# Designing a minibinder for a Fiersviridae coat protein

Our target is a coat protein from the Fiersviridae.

Target sequence: MPAMATLTLNNKAASPVNYQVLGIKEGVARWADVSQGTVGGYRTISAEIRTPADPSKQVTRQVFTIARPVVNGTTGAVDYVQRTKTEVIQPPGCTLAERQEMWAAQKNLMAHTFIQTAMETQESMY

Starting binder: MSAAEQLNELIRIADAAGVRSPEFLLNLFEFLDAVYGDGDESEEARQRRIRRTHRDAARVLHRLIHN

In silico complex, binder last:
Amino acid sequence: MPAMATLTLNNKAASPVNYQVLGIKEGVARWADVSQGTVGGYRTISAEIRTPADPSKQVTRQVFTIARPVVNGTTGAVDYVQRTKTEVIQPPGCTLAERQEMWAAQKNLMAHTFIQTAMETQESMY
Amino acid sequence: MSAAEQLNELIRIADAAGVRSPEFLLNLFEFLDAVYGDGDESEEARQRRIRRTHRDAARVLHRLIHN
Repeated sequence: MPAMATLTLNNKAASPVNYQVLGIKEGVARWADVSQGTVGGYRTISAEIRTPADPSKQVTRQVFTIARPVVNGTTGAVDYVQRTKTEVIQPPGCTLAERQEMWAAQKNLMAHTFIQTAMETQESMY
Repeated sequence: MSAAEQLNELIRIADAAGVRSPEFLLNLFEFLDAVYGDGDESEEARQRRIRRTHRDAARVLHRLIHN
């Protein structure tokens, strides 16, 4: 496993955004984009892996989140928080090749315009 | 005071004091995640997590302000 490093992700305008390392606490790694004017506006990413006691018999779960607070421009208070949560569940016996296929499928799903449109318009598939 | 109000109070204090340390931010956003997150936990477990994360973030903030 590589050490935590800055995550650089493009925003909607295709400009790079740096999420600096905050640390790891209780198995959860966190990063933050600290470019907002108040700490309440910092946008964060978290990554957690729940390694089972017996990986030959139990599933491995991973949870990745993005949290984007929306702050009141006058008070700096958090009014609400947009969040995503991705849970990856891989049973015992999954091969590296199978895990690589799942990563590719998940990436391409989230990049597909059907999913983008559904999320932006808040409409279900038909 | 609601959990969301407690979160905003810590944010206000941290902003006023200029506290930006990764140690504080890590705990603050663990608290934020407890307040706004959906989980598999019961409401009772969620409330315990909210209280615990609030206490942890507040302790770190207090220490950083008073040192």

All the structures and binding changes we will see are computed predictions, unconfirmed by measurement.

## 1. A14P

We begin in the binder's first helix, where A14 makes no lasting contact with the target. With proline here, the complex is likely far looser than with the starting design, which remains our incumbent. The variant has no reliably predicted docking position. Proline lacks a backbone amide hydrogen, so it probably disrupts the helix.

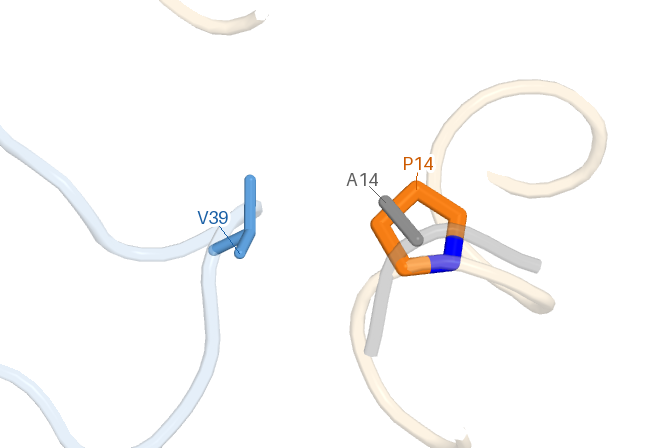
A14P near target V39, with the old side chain in gray, the new one in orange and target residues in blue. Each close-up shows one of several predicted models, with close polar atoms joined by dashes; the text counts only contacts that most of the models share.

## 2. L32R

In the binder's second helix, L32 rests against target V81. With arginine, the predicted affinity rises, and this variant becomes the incumbent. R32 keeps V81, reaches target P69, and hydrogen-bonds to target T44 and the backbone of Y42. Arginine probably suits the spot because its long stem preserves the greasy contact while its tip finds polar partners.

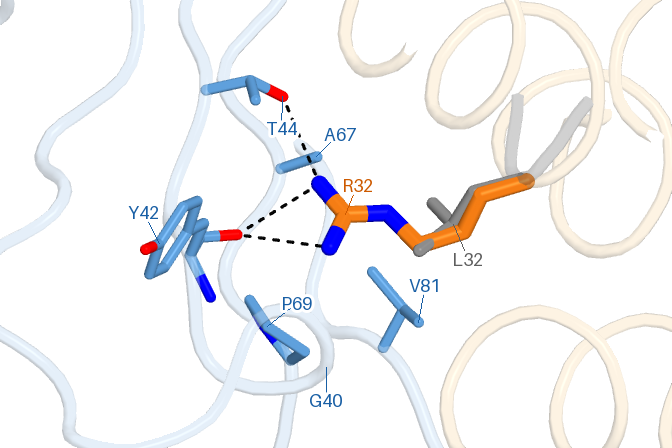
L32R among target G40, Y42, T44, A67, P69 and V81.

## 3. F29Y

On the same helix, binder F29 lies against target L22, Y42 and T44. Our first look at tyrosine suggests a neutral predicted effect on binding, so we keep phenylalanine. The ring holds the same partners and adds a hydrogen bond to the backbone of target V39. Perhaps that bond only repays the cost of taking a hydroxyl out of water.

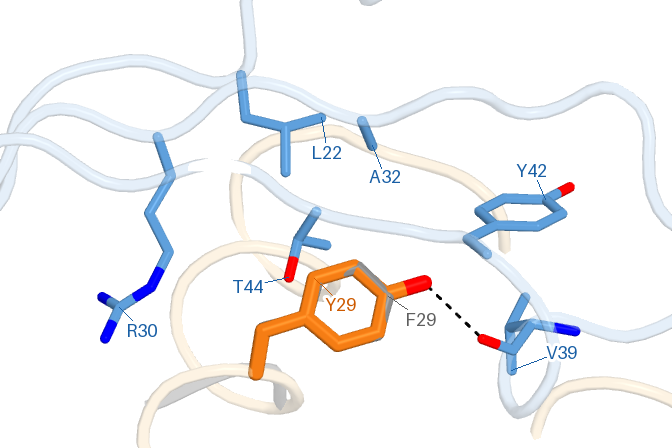
F29Y with target L22, R30, A32, V39, Y42 and T44.

## 4. N8L

Back in the first helix, binder N8 touches target A77 and hydrogen-bonds to the backbone of V78. With leucine, the complex is likely about as tight as the incumbent's, and N8 stays. L8 gives up that bond and sits against target G76 and A77, while binder R12 bonds to the backbone of target T75. The gains and losses may simply cancel.

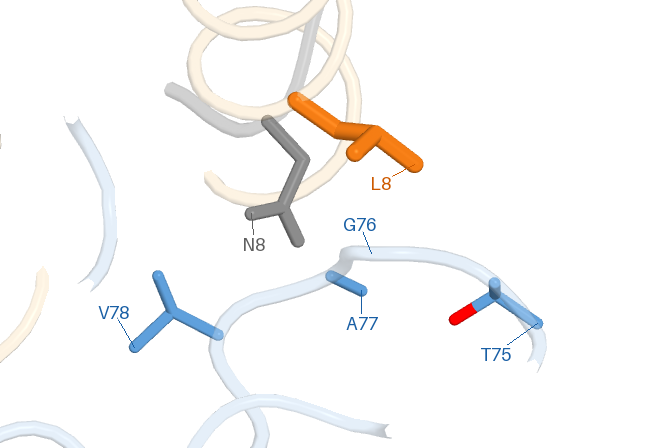
N8L beside target T75, G76, A77 and V78.

## 5. Y36K

Binder Y36, in the second helix, covers target V78, Y80 and V81. With lysine, the predicted affinity falls sharply, and we keep tyrosine. Of those partners K36 retains only V81, though its backbone bonds to target R83. Binder R32 also loses target P69 and its bond to Y42. A thin, charged chain is probably a poor cover for this hydrophobic patch.

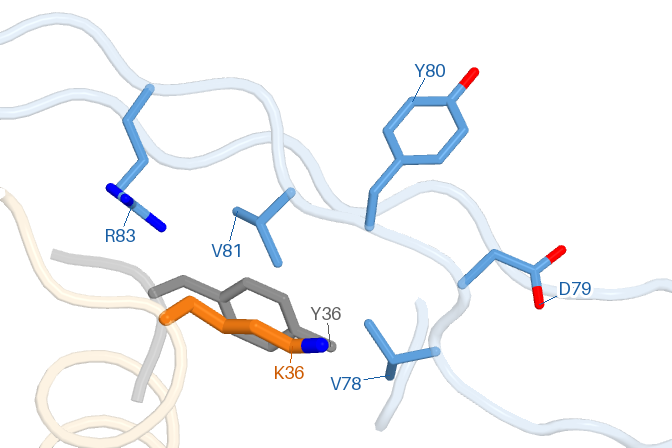
Y36K with target V78, D79, Y80, V81 and R83.

## 6. F29Q

We return to binder F29, against target L22, Y42 and T44, and try glutamine. In the prediction it seems to hurt binding badly, so the incumbent stands. Q29 touches only T44. Since tyrosine is tolerated, the likely requirement is a broad ring that spans L22 and Y42.

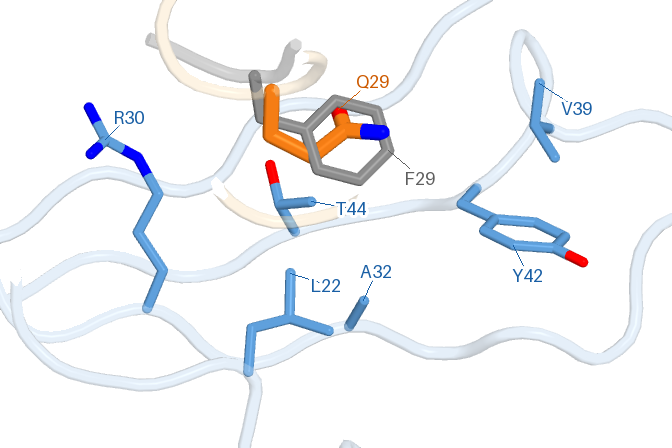
F29Q with target L22, R30, A32, V39, Y42 and T44.

## 7. L26M

Binder L26, also in the second helix, meets target L22, G23 and R30. With methionine, the complex is likely no tighter or looser than the incumbent's, and leucine stays. M26 keeps those neighbors and extends to target I24 and K25. Either hydrophobic chain appears adequate, and methionine's flexibility may offset its reach.

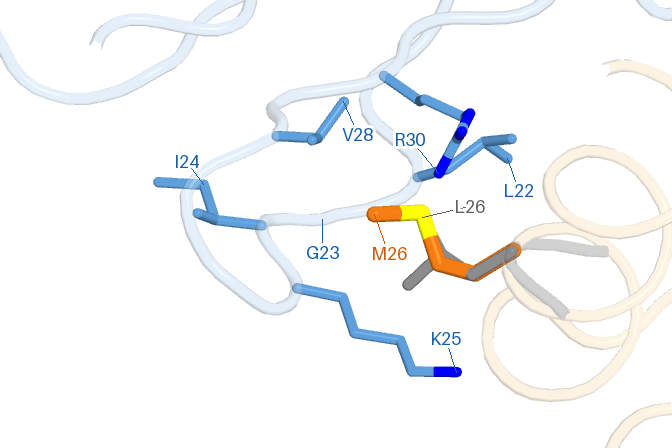
L26M along target L22, G23, I24, K25, V28 and R30.

## 8. D38S

In a binder loop, D38 only grazes target K85. With serine, the predicted affinity stays about where it was, and we leave the mutation behind. S38 is just as loosely associated with K85, which suggests that the negative charge contributes little here.

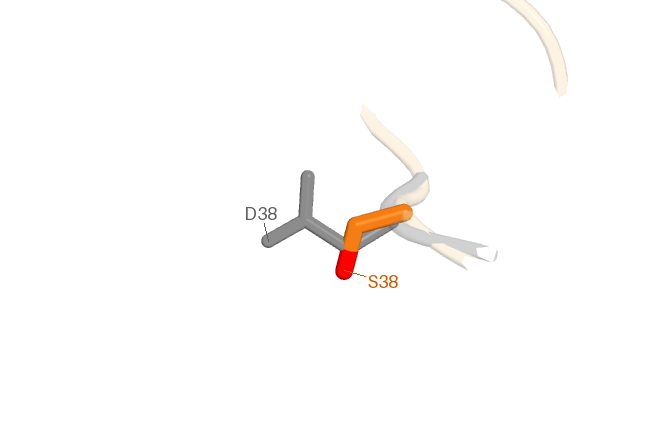
D38S, with no target residue near enough to be drawn.

## 9. L25I

Early in the second helix, binder L25 nestles against target L22, V39 and Y42. Isoleucine seems to hurt predicted binding severely, so we keep leucine. I25 touches the same residues, but look at its neighbors: binder R20 no longer lies against target Y42, and binder P22 leaves target L22. Branching next to the backbone may shift how this end of the helix sits.

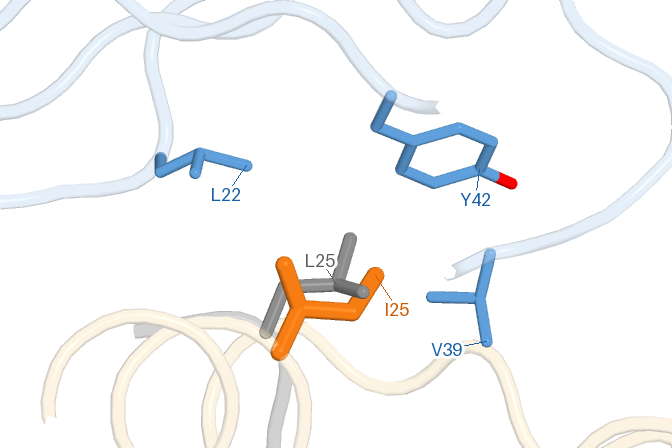
L25I with target L22, V39 and Y42.

## 10. L25V

Now we put valine in place of binder L25, which contacts target L22, V39 and Y42. The complex is likely much looser than the incumbent's, and leucine stays. V25 misses V39, and binder R20 and P22 lose the same contacts as with isoleucine. Both replacements branch at the beta carbon, so shape probably matters beyond hydrophobicity.

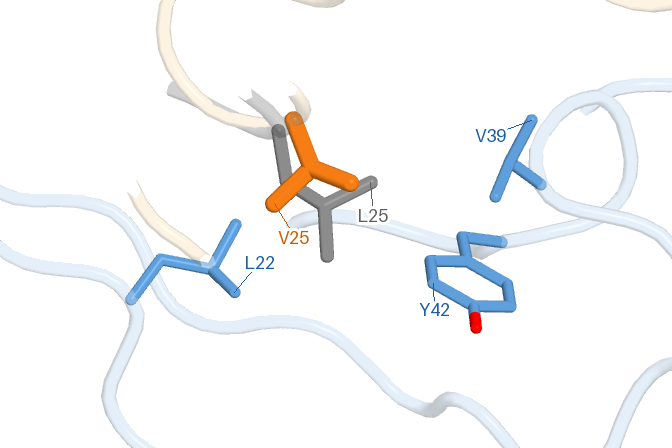
L25V with target L22, V39 and Y42.

## 11. E30D

Binder E30, in the second helix, forms a salt bridge with target K25 but also sits near the negative charge of target E26. With aspartate, the predicted affinity rises, and the new incumbent carries both L32R and E30D. D30 bridges target K25 and R30 and is no longer close to E26. The shorter chain probably places its charge where attraction is greater and repulsion smaller.

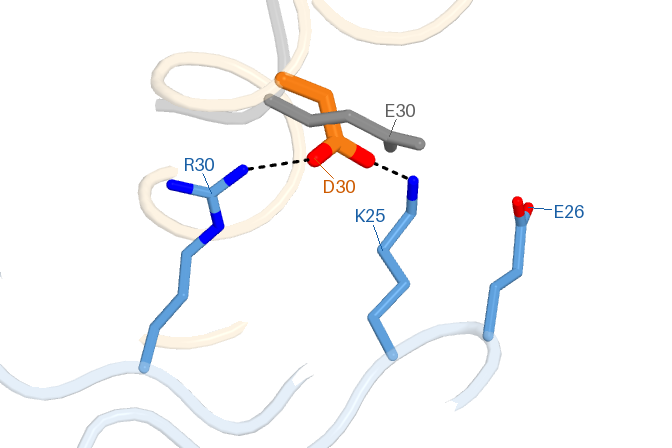
E30D with target K25, E26 and R30.

## 12. N8F

In this incumbent, binder N8 touches target A77 and V78 and bonds to the V78 backbone. Phenylalanine seems to hurt binding in the prediction, so N8 stays. F8 contacts target G76 and A77 without that bond, while binder R32 loses target V81 and binder Y36 loses target Y80. Leucine gave up the bond without penalty, so the ring's bulk is the likelier problem.

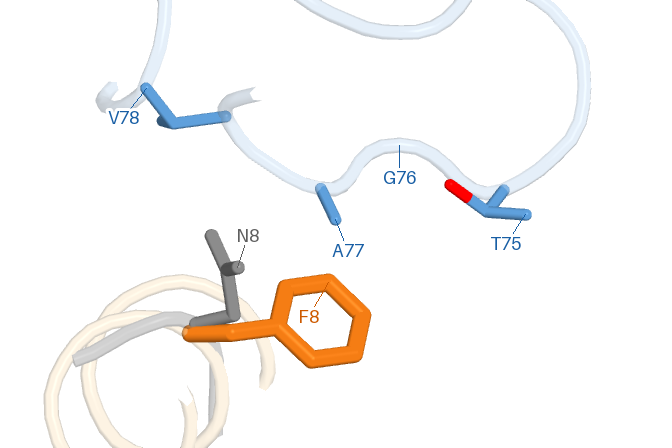
N8F beside target T75, G76, A77 and V78.

## 13. N8L

With D30 in place, we again swap leucine for binder N8, the neighbor of target A77 and V78. The complex is likely about as tight as the incumbent's, and we keep asparagine. As before, L8 shifts to target G76 and A77, and binder R12 bonds to the backbone of target T75. The trade looks even in both backgrounds.

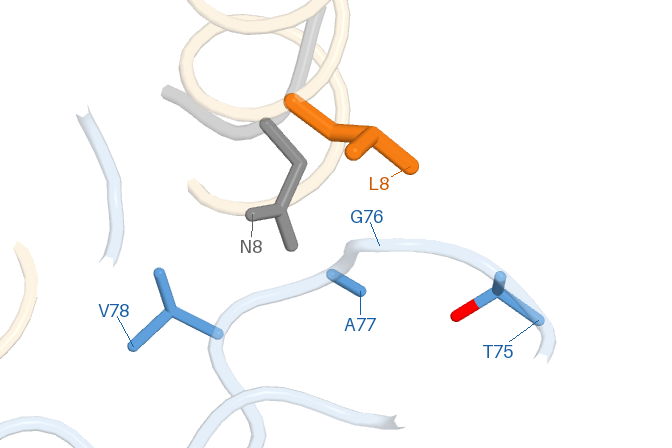
N8L next to target T75, G76, A77 and V78.

## 14. R20L

In the loop before the second helix, binder R20 leans on target V39 and Y42 and hydrogen-bonds to Y42. With leucine, the predicted affinity falls, and the incumbent stands. L20 keeps only V39, and binder D15 loses its hydrogen bond to target T38. Leucine probably lacks the reach and the polar tip needed to engage Y42.

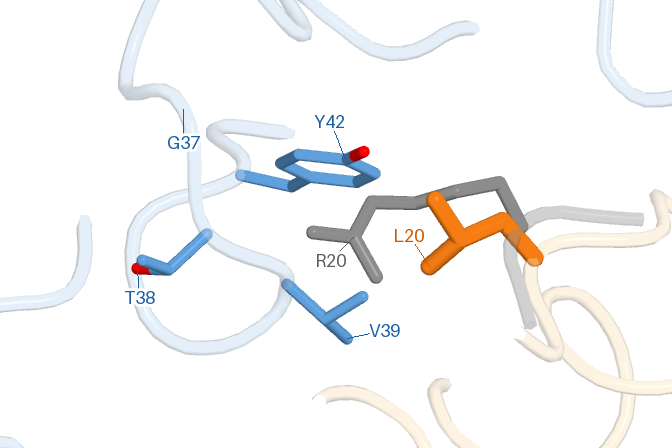
R20L with target G37, T38, V39 and Y42.

## 15. N27H

Binder N27, in the second helix, just brushes target K25. Histidine seems neutral for predicted binding, and we do not carry it forward. H27 settles against K25, but binder D30 now lies near the like charge of target E26, which may offset any benefit.

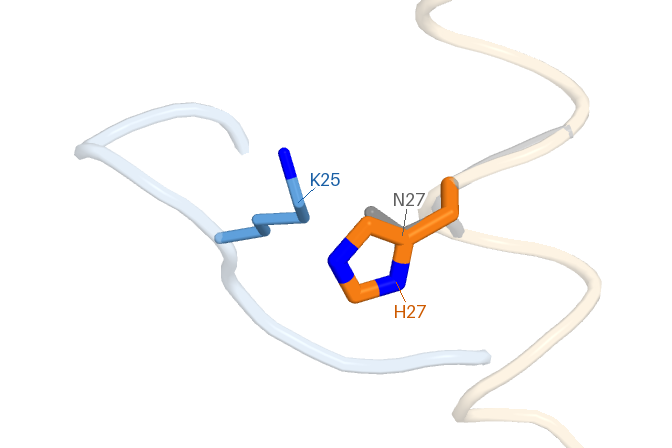
N27H beside target K25.

## 16. G39D

G39, in a binder loop, has no persistent partner on the target. With aspartate, the complex is likely little different in strength from the incumbent's, so glycine stays. D39 does form a salt bridge with target K85. A charge pair on a flexible loop may be worth little when water competes for both partners.

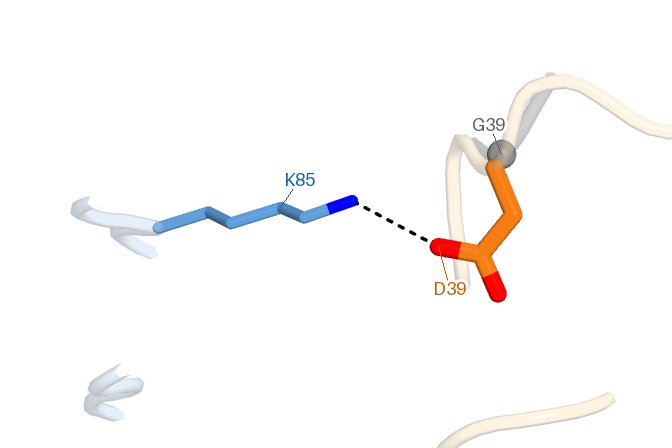
G39D with target K85.

## 17. L25V

We revisit valine at binder L25, against target L22, V39 and Y42, this time with D30 present. The predicted affinity falls steeply, and we keep leucine. V25 retains only L22, while binder R20 again loses its seat on target Y42 and binder P22 leaves target L22. Binder I11 and L28 pick up target V39, but apparently cannot make up for leucine's fit.

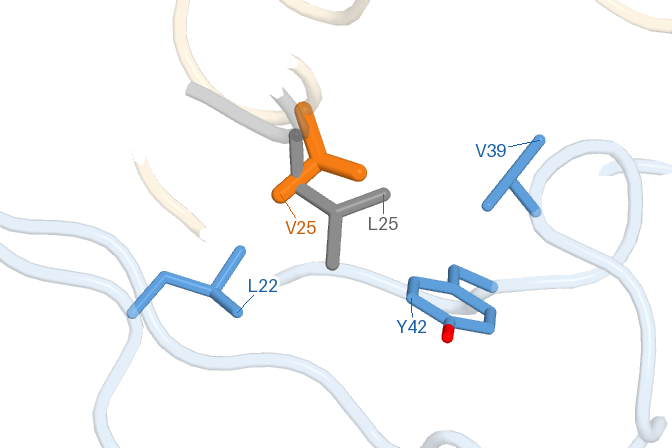
L25V among target L22, V39 and Y42.

## 18. G39K

Here lysine replaces binder G39, the loop residue with no regular target contact. It seems neutral for predicted binding, and the incumbent is unchanged. K39 scarcely reaches target K85. With opposite charges giving the same outcome, this position probably has little say in the interface.

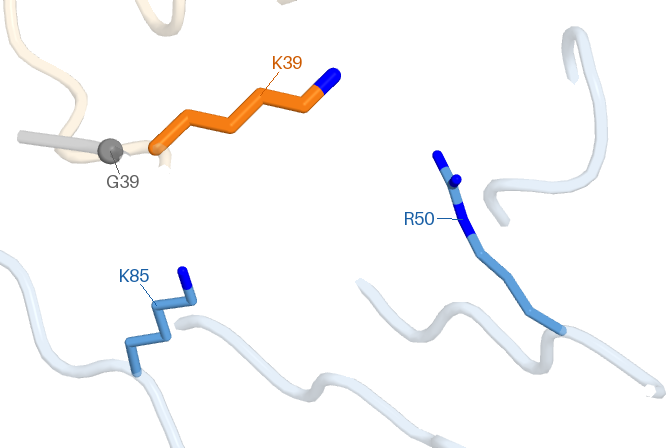
G39K with target R50 and K85.

## 19. R20M

Binder R20 contacts target V39 and Y42, hydrogen-bonding to the latter, and we replace it with methionine. The complex is likely looser than the incumbent's, so arginine stays. Like leucine, M20 holds only V39, and the bond from binder D15 to target T38 disappears. A long, flexible chain is apparently not enough without arginine's polar end.

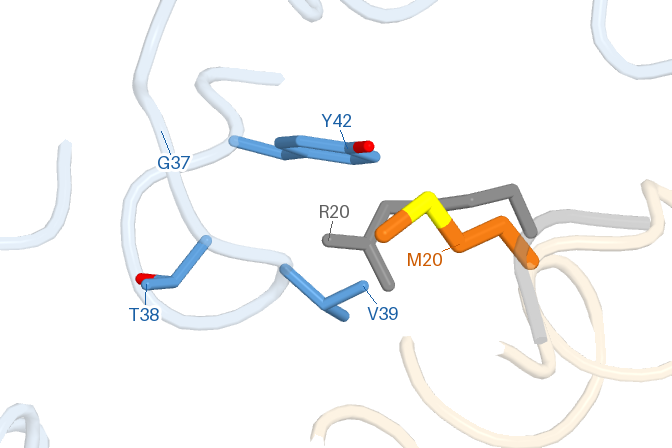
R20M with target G37, T38, V39 and Y42.

## What this target wants from a binder

Our best design carries L32R and E30D. It is predicted to bind far better than the starting design, and its interface is modelled with confidence.

Final binder: MSAAEQLNELIRIADAAGVRSPEFLLNLFDFRDAVYGDGDESEEARQRRIRRTHRDAARVLHRLIHN

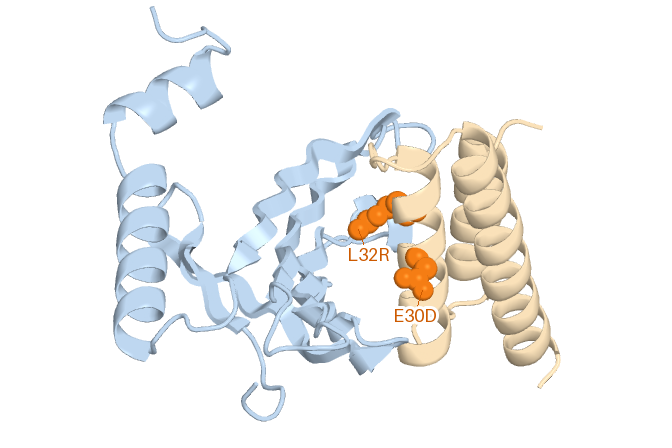
The final complex, with the target in pale blue, the binder in pale orange and the side chains changed from the start as orange spheres.

The predictions favor a hydrophobic center on the binder's second helix. They call for leucine at binder position 25, against target L22, V39 and Y42, and for phenylalanine or tyrosine at 29, across target L22, Y42 and T44. Binder position 26 accepts leucine or methionine, and tyrosine at 36 covers target V78, Y80 and V81.

Around that center, they favor polar groups with the right reach. Binder R20 engages target Y42, binder R32 bonds to target T44 and the Y42 backbone, and binder D30 pairs with target K25 and R30 while keeping clear of E26. Binder position 8 takes asparagine or leucine, and the mutations tried at 27, 38 and 39 make little predicted difference.

The predictions argue against proline at binder position 14, beta-branched residues at 25, glutamine or lysine in place of the rings at 29 and 36 respectively, nonpolar replacements at 20, and a bulky ring at 8. And as F29Y and G39D suggest, a new hydrogen bond or salt bridge does not by itself raise predicted affinity.